An exposed protein surface that mixes greasy side chains with charges and bare backbone poses a double problem: a binder must cover the nonpolar parts without stranding polar groups away from water. The site considered here, on the biotin carboxyl carrier protein of acetyl-CoA carboxylase from Chloroflexota, was of this kind, and the binder was an 86-residue helical minibinder. All structures and outcomes were computed, and none was tested by experiment.

Target sequence: MDQVVRRFTLILDGQRHEVEWEGDRVLVNGQPFAVEFPEEGVVVVDGRRHEVEVREREALVDGIAHTYQVDGLEEQGPEAAPAPRSGDQRPMPSGADAVTAIMPGKIIQVLVEEGQEVQAGQVVCVLEAMKMQNELRAPRAGKVVQVRVRPGQDVELGEVLVALE

Starting design: SPSWEAARREMVAFFEREIAEAGPEEAEMLRMFREMTVRLFDREVRAAREAGDEERAEGYARYINYQAEYVFEQMYERMRERRRRQ

Computed backbone of the complex, before any changes:
């Protein structure tokens, strides 16, 4: 038994489902299903093939759209994000004047304020997307001139979150 | 070819390689991440190019690759840490 077990609540089309996922086995409200992912966009559940496309707030299953929300996935708040790469000595990209959302999601934390000095690689906010909390970092040293988001706010792809001077 | 075009090719190649070597759950997450990252890249870089601003196009290309790399490392480290606990 060397499998990682994940437990979360899936709210699908407004209905709550308790999910426990270990390897190729998924329990939904205690009922077990065998799952396989043979190719992109396809899930096999107990031998039955389904075409699935997962979007920001909906999943298309066999062409039918279902709204969804995942609760409890990686919600352990004080889980330290993996330490920034030690000795982050890579040259920082030039020309980046803002931290923007690289995927749509929900802002969980904002770790900087207007007027604050930041360094290259410093975490400025935490974005929940793809069932994970993702740290977004300052691309260069600079002064924060604008914070455009708050915890709990939904953001779209490419939305400016923090502007640097 | 322009450096942002080479950066795009390298980014896509990186995702394809990592997806091919990943487990099923990780591959699905990486495909979604690739899709969003490429979409953002193409939109922002092309907008800068159409405005004639090559410096901004290169800056956005480097920024997007920079953030994508950090997010990927974060995902990878979390998966590795979970495996160590088994």
């Amino acid at each position: 038994m060397d499998q990682v077990v994940r437990r979360f609540t899936l709210i699908l089309d407004g209905q709550r489902h308790e999910v426990e996922w270990e390897g190729d086995r998924v329990l939904v409200n205690g009922q077990p299903f065998a799952v396989e992912f043979p190719e992109e966009g396809v899930v096999v559940v107990d031998g039955r093939r389904h075409e699935v496309e997962v979007r920001e707030r909906e999943a298309l299953v066999d062409g039918i759209a279902h709204t969804y929300q995942v609760d409890g996935l990686e919600e352990q708040g004080p889980e330290a994000a993996p330490a920034p790469r030690s000795g982050d000595q890579r040259p920082m990209p030039s020309g980046a004047d803002a931290v923007t959302a690289i995927m749509p999601g929900k802002i969980i934390q904002v770790l900087v304020e207007e007027g604050q000095e930041v360094q290259a690689g410093q975490v400025v906010c935490v974005l929940e997307a793809m069932k994970m909390q993702n740290e977004l970092r300052a691309p260069r040293a600079g002064k924060v001139v604008q914070v455009r988001v708050r915890p709990g706010q939904d953001v779209e792809l490419g939305e400016v979150l923090v502007a640097l001077e | 070819s322009p450096s942002w075009e080479a950066a795009r090719r390298e980014m896509v190649a990186f995702f394809e390689r990592e997806i091919a070597e990943a487990g099923p759950e990780e591959a699905e997450m990486l495909r979604m991440f690739r899709e969003m990252t490429v979409r953002l890249f193409d939109r922002e870089v092309r907008a800068a190019r159409e405005a004639g601003d090559e410096e901004r196009a290169e800056g956005y290309a480097r920024y997007i690759n920079y953030q994508a790399e950090y997010v990927f490392e974060q995902m990878y480290e979390r998966m590795r840490e979970r495996r160590r606990r088994q």

The binder initially met the target with its second and third helices. Helix 2 lay against target I102, M103, P104, M130, M132 and L157, while helix 3 ran past target V99, T100 and the stretch from M132 to P139. Each variant was made from the working design, the best obtained up to that point, and compared with it. All substitutions were in the binder.

The Q67R variant was predicted to underperform the working design. Q67, in helix 3, had packed against target I102 and R137 and hydrogen-bonded to the R137 backbone. With arginine, no reliable binding pose emerged. A longer, positively charged side chain was probably hard to accommodate between a hydrophobic residue and another arginine.

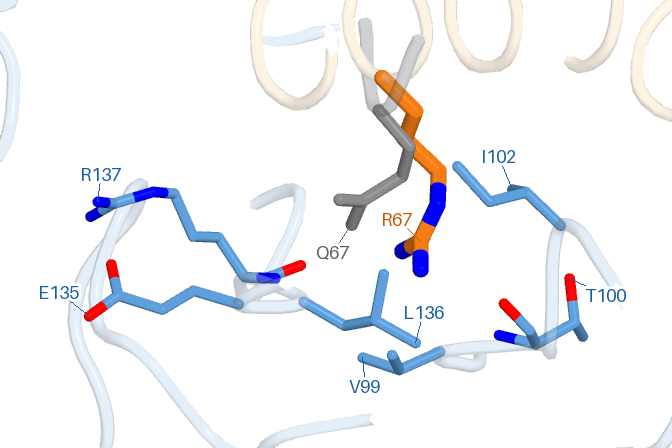
Q67R, with the variant overlaid on the earlier pose near target T100, I102, L136 and R137 (old side chain gray, new one orange, target residues blue). Dashes in these pictures mark polar contacts in a single prediction; the text counts only contacts that most of the models share.

M75L was predicted to leave the binder about as able to bind the target as before. Further along helix 3, M75 had rested on target M132. Leucine touched both M132 and M130, while binder M32 lost contact with M130. One nonpolar side chain apparently stood in for another with little net effect, and methionine was retained.

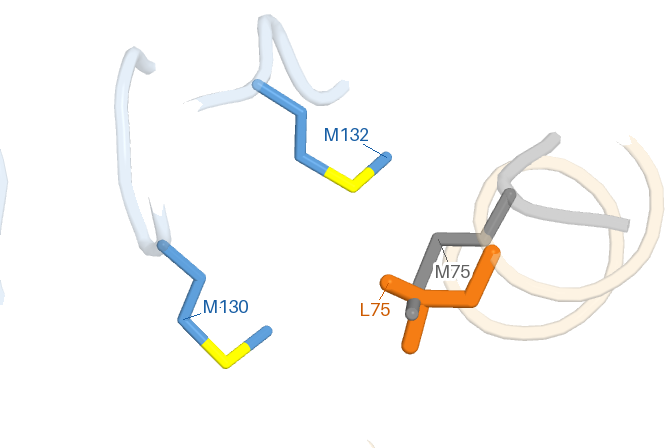
M75L beside target M130 and M132.

R34A, in helix 2, had an essentially neutral influence on modelled binding. Neither arginine nor alanine made persistent contact with the target. The pose shifted, and contacts were exchanged elsewhere, with binder M79 replacing R78 against target M132, for example. The arginine seemed dispensable for the interface, but its removal offered no advantage and was not adopted.

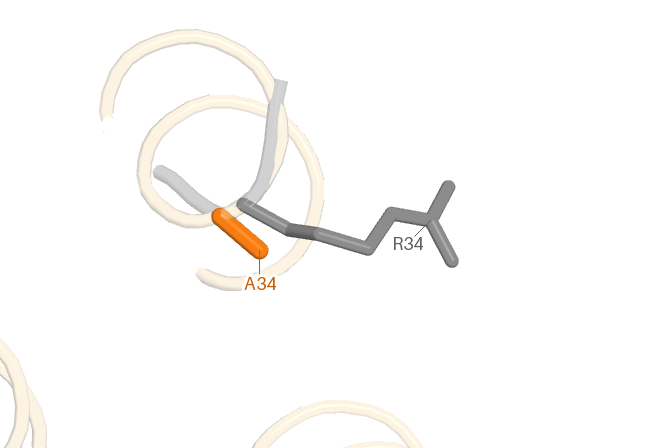
R34A, with the earlier binder overlaid on the new pose and no target residue near enough to show.

Following R78Q, the binder was expected to bind more tightly. Late in helix 3, R78 had only packed against target M132. Glutamine kept that contact, reached target Q133 and hydrogen-bonded to its backbone, a partner well suited to a neutral amide. The pose also shifted, bringing binder M36, M75 and M79 against target M130, M103 and M132, respectively, which may have contributed. The substitution entered the working design.

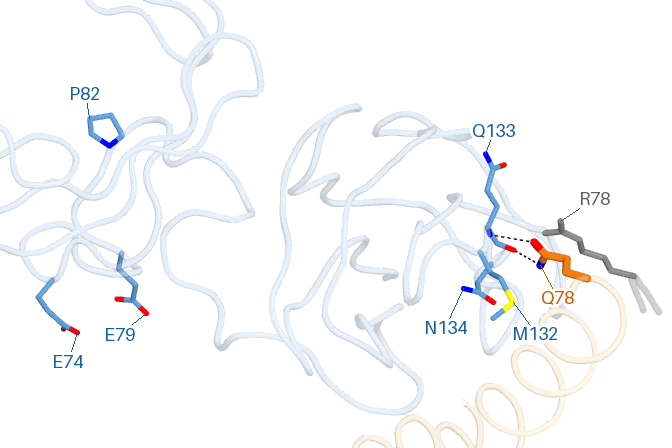
R78Q with target M132, Q133 and N134.

R62Y rendered the binder much more potent in the prediction. R62, in helix 3, had made no lasting target contact, whereas tyrosine packed against target A96 and P139 and hydrogen-bonded to the P139 backbone. An aromatic ring is a good match for proline, and the hydroxyl adds a polar anchor. These gains evidently outweighed the loss of binder Y60's hydrogen bond to target T100 and Y66's packing on target R137. Y62 was carried forward alongside Q78.

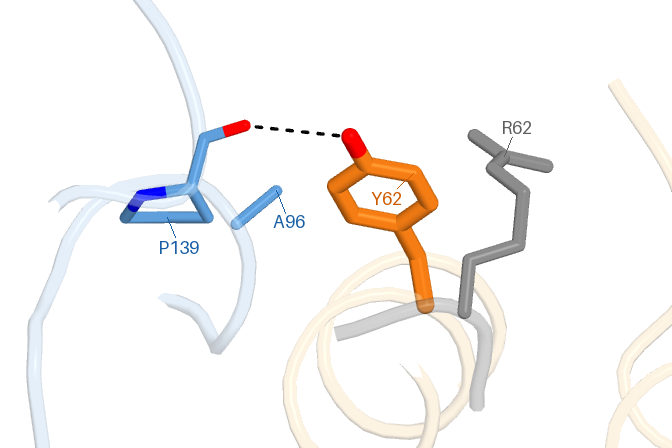
R62Y with target A96 and P139.

The G59L variant fell far below the working design in predicted binding. G59, in helix 3, had only grazed target G95 and A96. Leucine pressed against target D97, and binder Y63 moved to D97 too, giving up its packing on target V99 and T100 and its bond to the T100 backbone. The glycine probably allowed a close approach to this loop that a bulky side chain prevented.

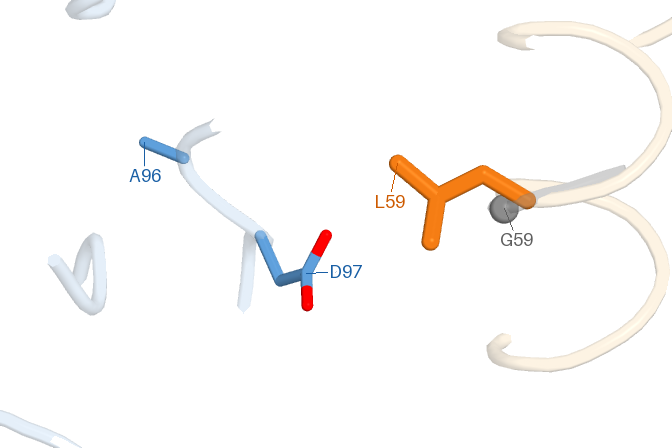
G59L beside target A96 and D97.

The Y70F variant was computed to be about as able to bind as the working design. Both rings packed against target R137 from helix 3, and binder V71 gained contact with target I102. The ring therefore appeared sufficient here, with the hydroxyl adding little. Tyrosine was kept.

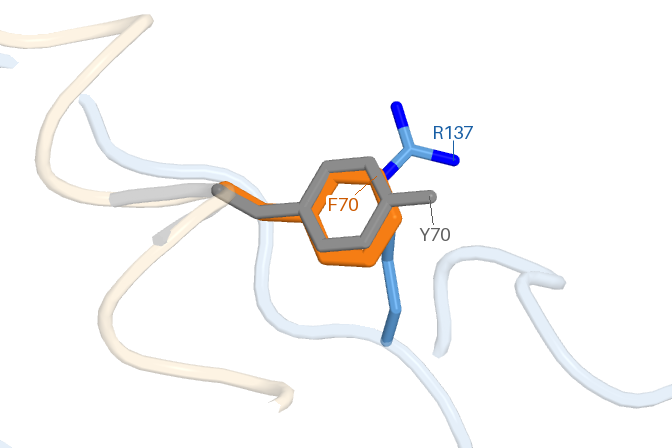
Y70F beside target R137, with the earlier binder overlaid on the new pose.

F33I strongly disfavored binding in the model. From helix 2, F33 had covered target I102 and M103, but isoleucine touched only M130. Binder V71 and M75 picked up contacts, while Y66 lost its hydrogen bond to the backbone of target A138. Hydrophobicity alone was seemingly insufficient, since the shorter, branched side chain did not cover the surface that the ring had.

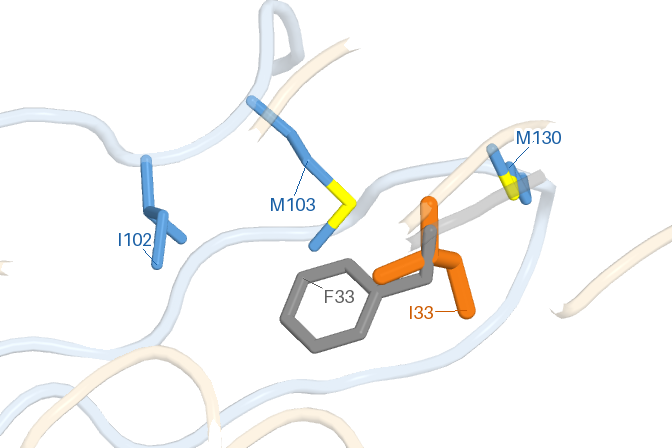
F33I with target I102, M103 and M130.

After Q67E, the binder was expected to bind less tightly. Glutamine had by then been packing on target I102 and L136. Glutamate retained the I102 contact and the bond to the R137 backbone, and added a salt bridge to R137. However, binder Y62 lost its bond to target P139, and Y63 lost its packing on target V99 and T100. The salt bridge may not have repaid those losses and the cost of placing a charge beside I102. Both charges had now fared worse than the neutral amide.

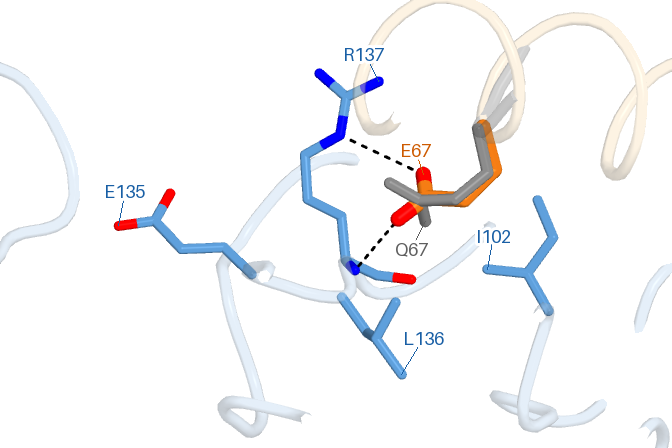
Q67E with target I102, E135, L136 and R137, the earlier binder being overlaid on the new pose.

Y63A made the binder far less potent by prediction. Y63 had reached from helix 3 across target V99, T100 and P139 and hydrogen-bonded to the T100 backbone. Alanine touched only A96 and P139, and binder Y66 lost its bond to target A138. Truncation presumably removed both a broad packing surface and a polar anchor.

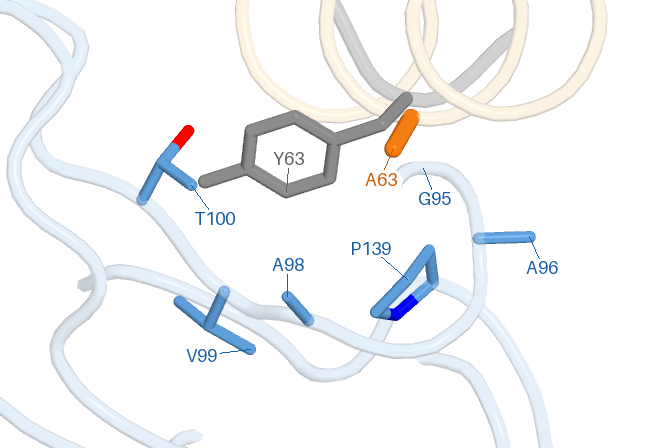
Y63A with target A96, V99, T100 and P139.

The M75V variant was predicted to underperform the working design by a wide margin. M75 had been contacting target M103 and M132, and with valine no dependable pose was found. Since leucine had been tolerated earlier, the position probably needed reach more than sulfur. Valine is shorter, and its β-branching also suits a helix poorly.

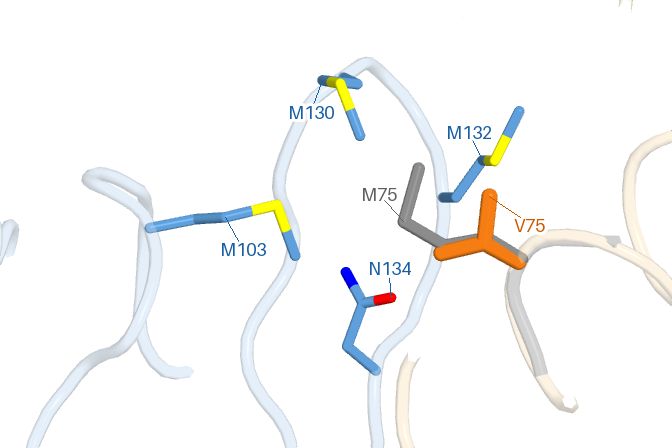
M75V with target M103, M130, M132 and N134.

A68E was predicted to leave the binder much less able to bind. Alanine and glutamate alike only brushed target I102 from helix 3. Binder Y63 and V71 gained contact with I102, and Y66 lost its bond to target A138. These modest changes did not explain so large an effect, although a carboxylate confined near a nonpolar surface could have been costly.

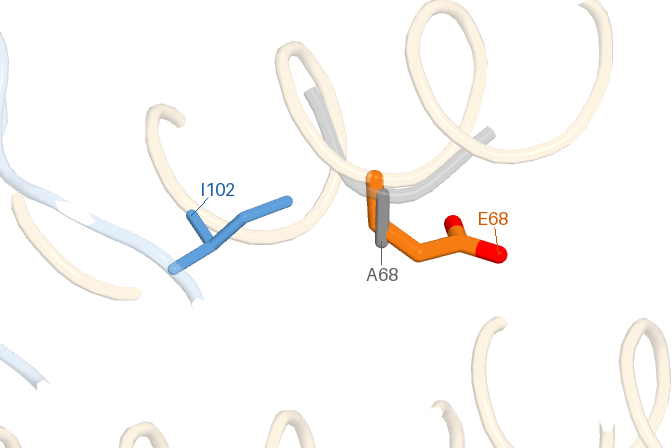
A68E near target I102, with the earlier binder overlaid on the new pose.

The reversion Q78R strongly disfavored modelled binding. Arginine still packed on target M132 but lacked glutamine's hydrogen bond to the Q133 backbone. The pose shifted, and binder R82 lost its bond to the backbone of target K131. The preference for glutamine thus held with Y62 present, plausibly because the amide helped to seat this end of the helix.

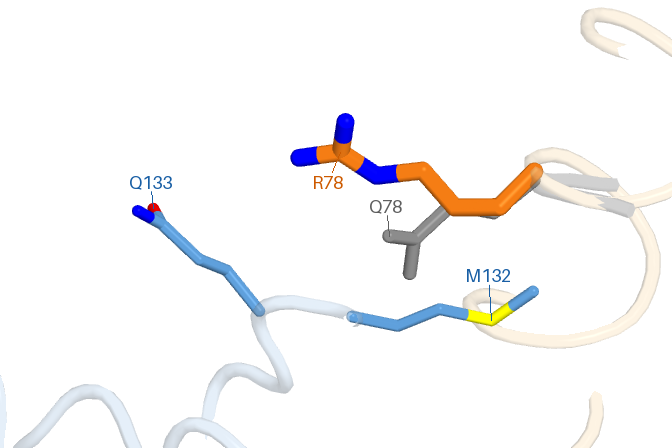
Q78R with target M132 and Q133, the earlier binder being overlaid on the new pose.

Following A7Y, the binder was expected to bind more tightly. A7, in helix 1, had made no sustained target contact. Tyrosine came lightly against target R90 and P93, and binder E58 began to pack on P93. The ring may have helped to settle this target loop against the binder, though such faint contacts explained the gain only in part. Y7 joined the working design.

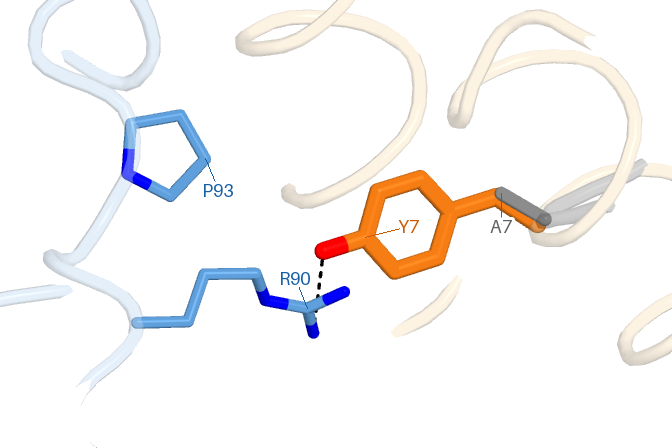
A7Y near target R90 and P93, with the earlier binder overlaid on the new pose.

A22L lowered the binder's predicted potency. Neither side chain engaged the target from this loop after helix 1, yet the pose shifted. Binder E10 met target V54, while M29, E58 and Y62 lost their packing on target M132, P93 and P139, respectively. The effect was presumably indirect, with the added bulk altering how the helices were presented.

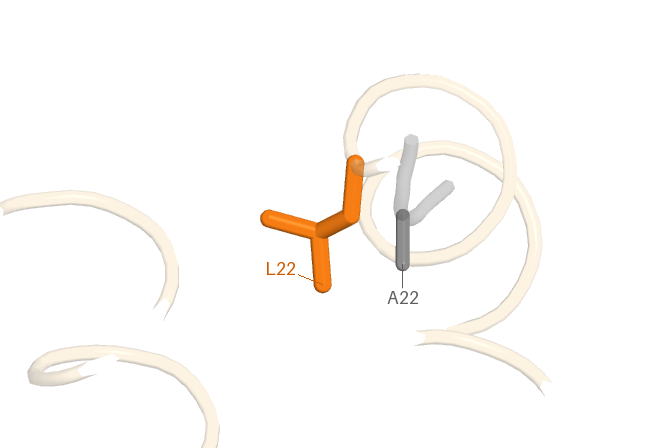
A22L, with the earlier binder overlaid on the new pose and no target residue within drawing range.

The G23P variant was predicted to underperform the working design. Glycine and proline both stayed clear of the target in this same loop. The pose shifted and binder E69 gained a hydrogen bond to target S86, which did not account for the decline. Proline may have restricted a turn that relied on glycine's flexibility.

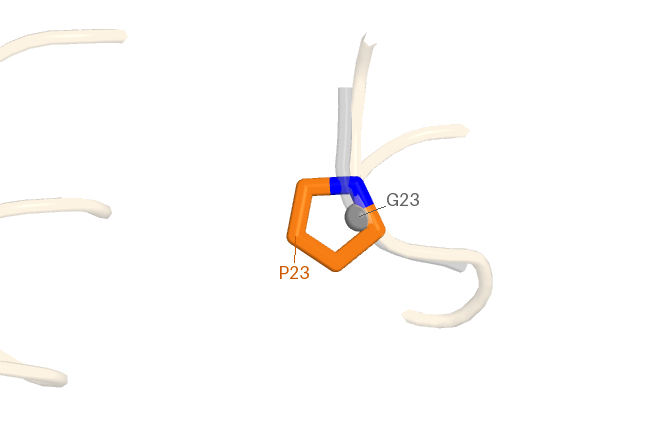
G23P, with the earlier binder overlaid on the new pose and no target residue close by.

The best design overall carried A7Y, R62Y and R78Q. Its interface was modelled with confidence, and its predicted binding was far better than that of the starting design.

Final design: SPSWEAYRREMVAFFEREIAEAGPEEAEMLRMFREMTVRLFDREVRAAREAGDEERAEGYAYYINYQAEYVFEQMYEQMRERRRRQ

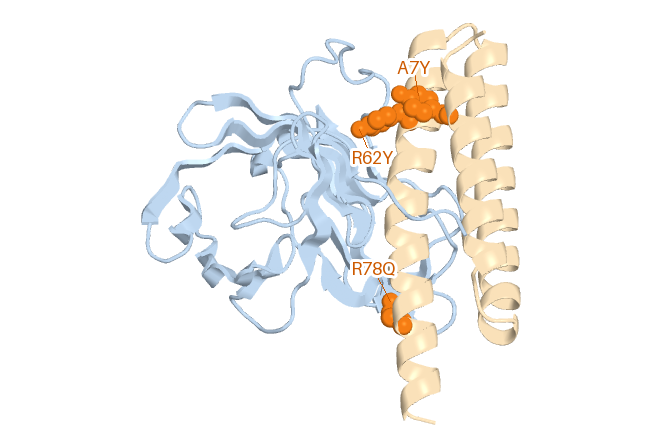
The final complex, with the target pale blue, the binder pale orange and the side chains that differ from the start as orange spheres.

Taken together, the predictions favored nonpolar cover for target I102, M103, M130 and M132, provided by an aromatic ring at binder position 33 and methionine or leucine at 75, among neighboring methionines. They also favored uncharged side chains that both packed and hydrogen-bonded to the target backbone: tyrosines at 62 and 63 for target P139 and T100, and glutamines at 67 and 78 for target R137 and Q133. Binder Y66 and Q74 made similar bonds but were not varied. Either tyrosine or phenylalanine served at 70, and tyrosine at 7 helped near target P93.

The predictions argued against shorter side chains at binder positions 33, 63 and 75, either charge at 67, glutamate at 68 and arginine at 62 or 78. They also favored keeping position 59 small, where helix 3 passed close to a target loop, and leaving the binder's own loop residues A22 and G23 unchanged.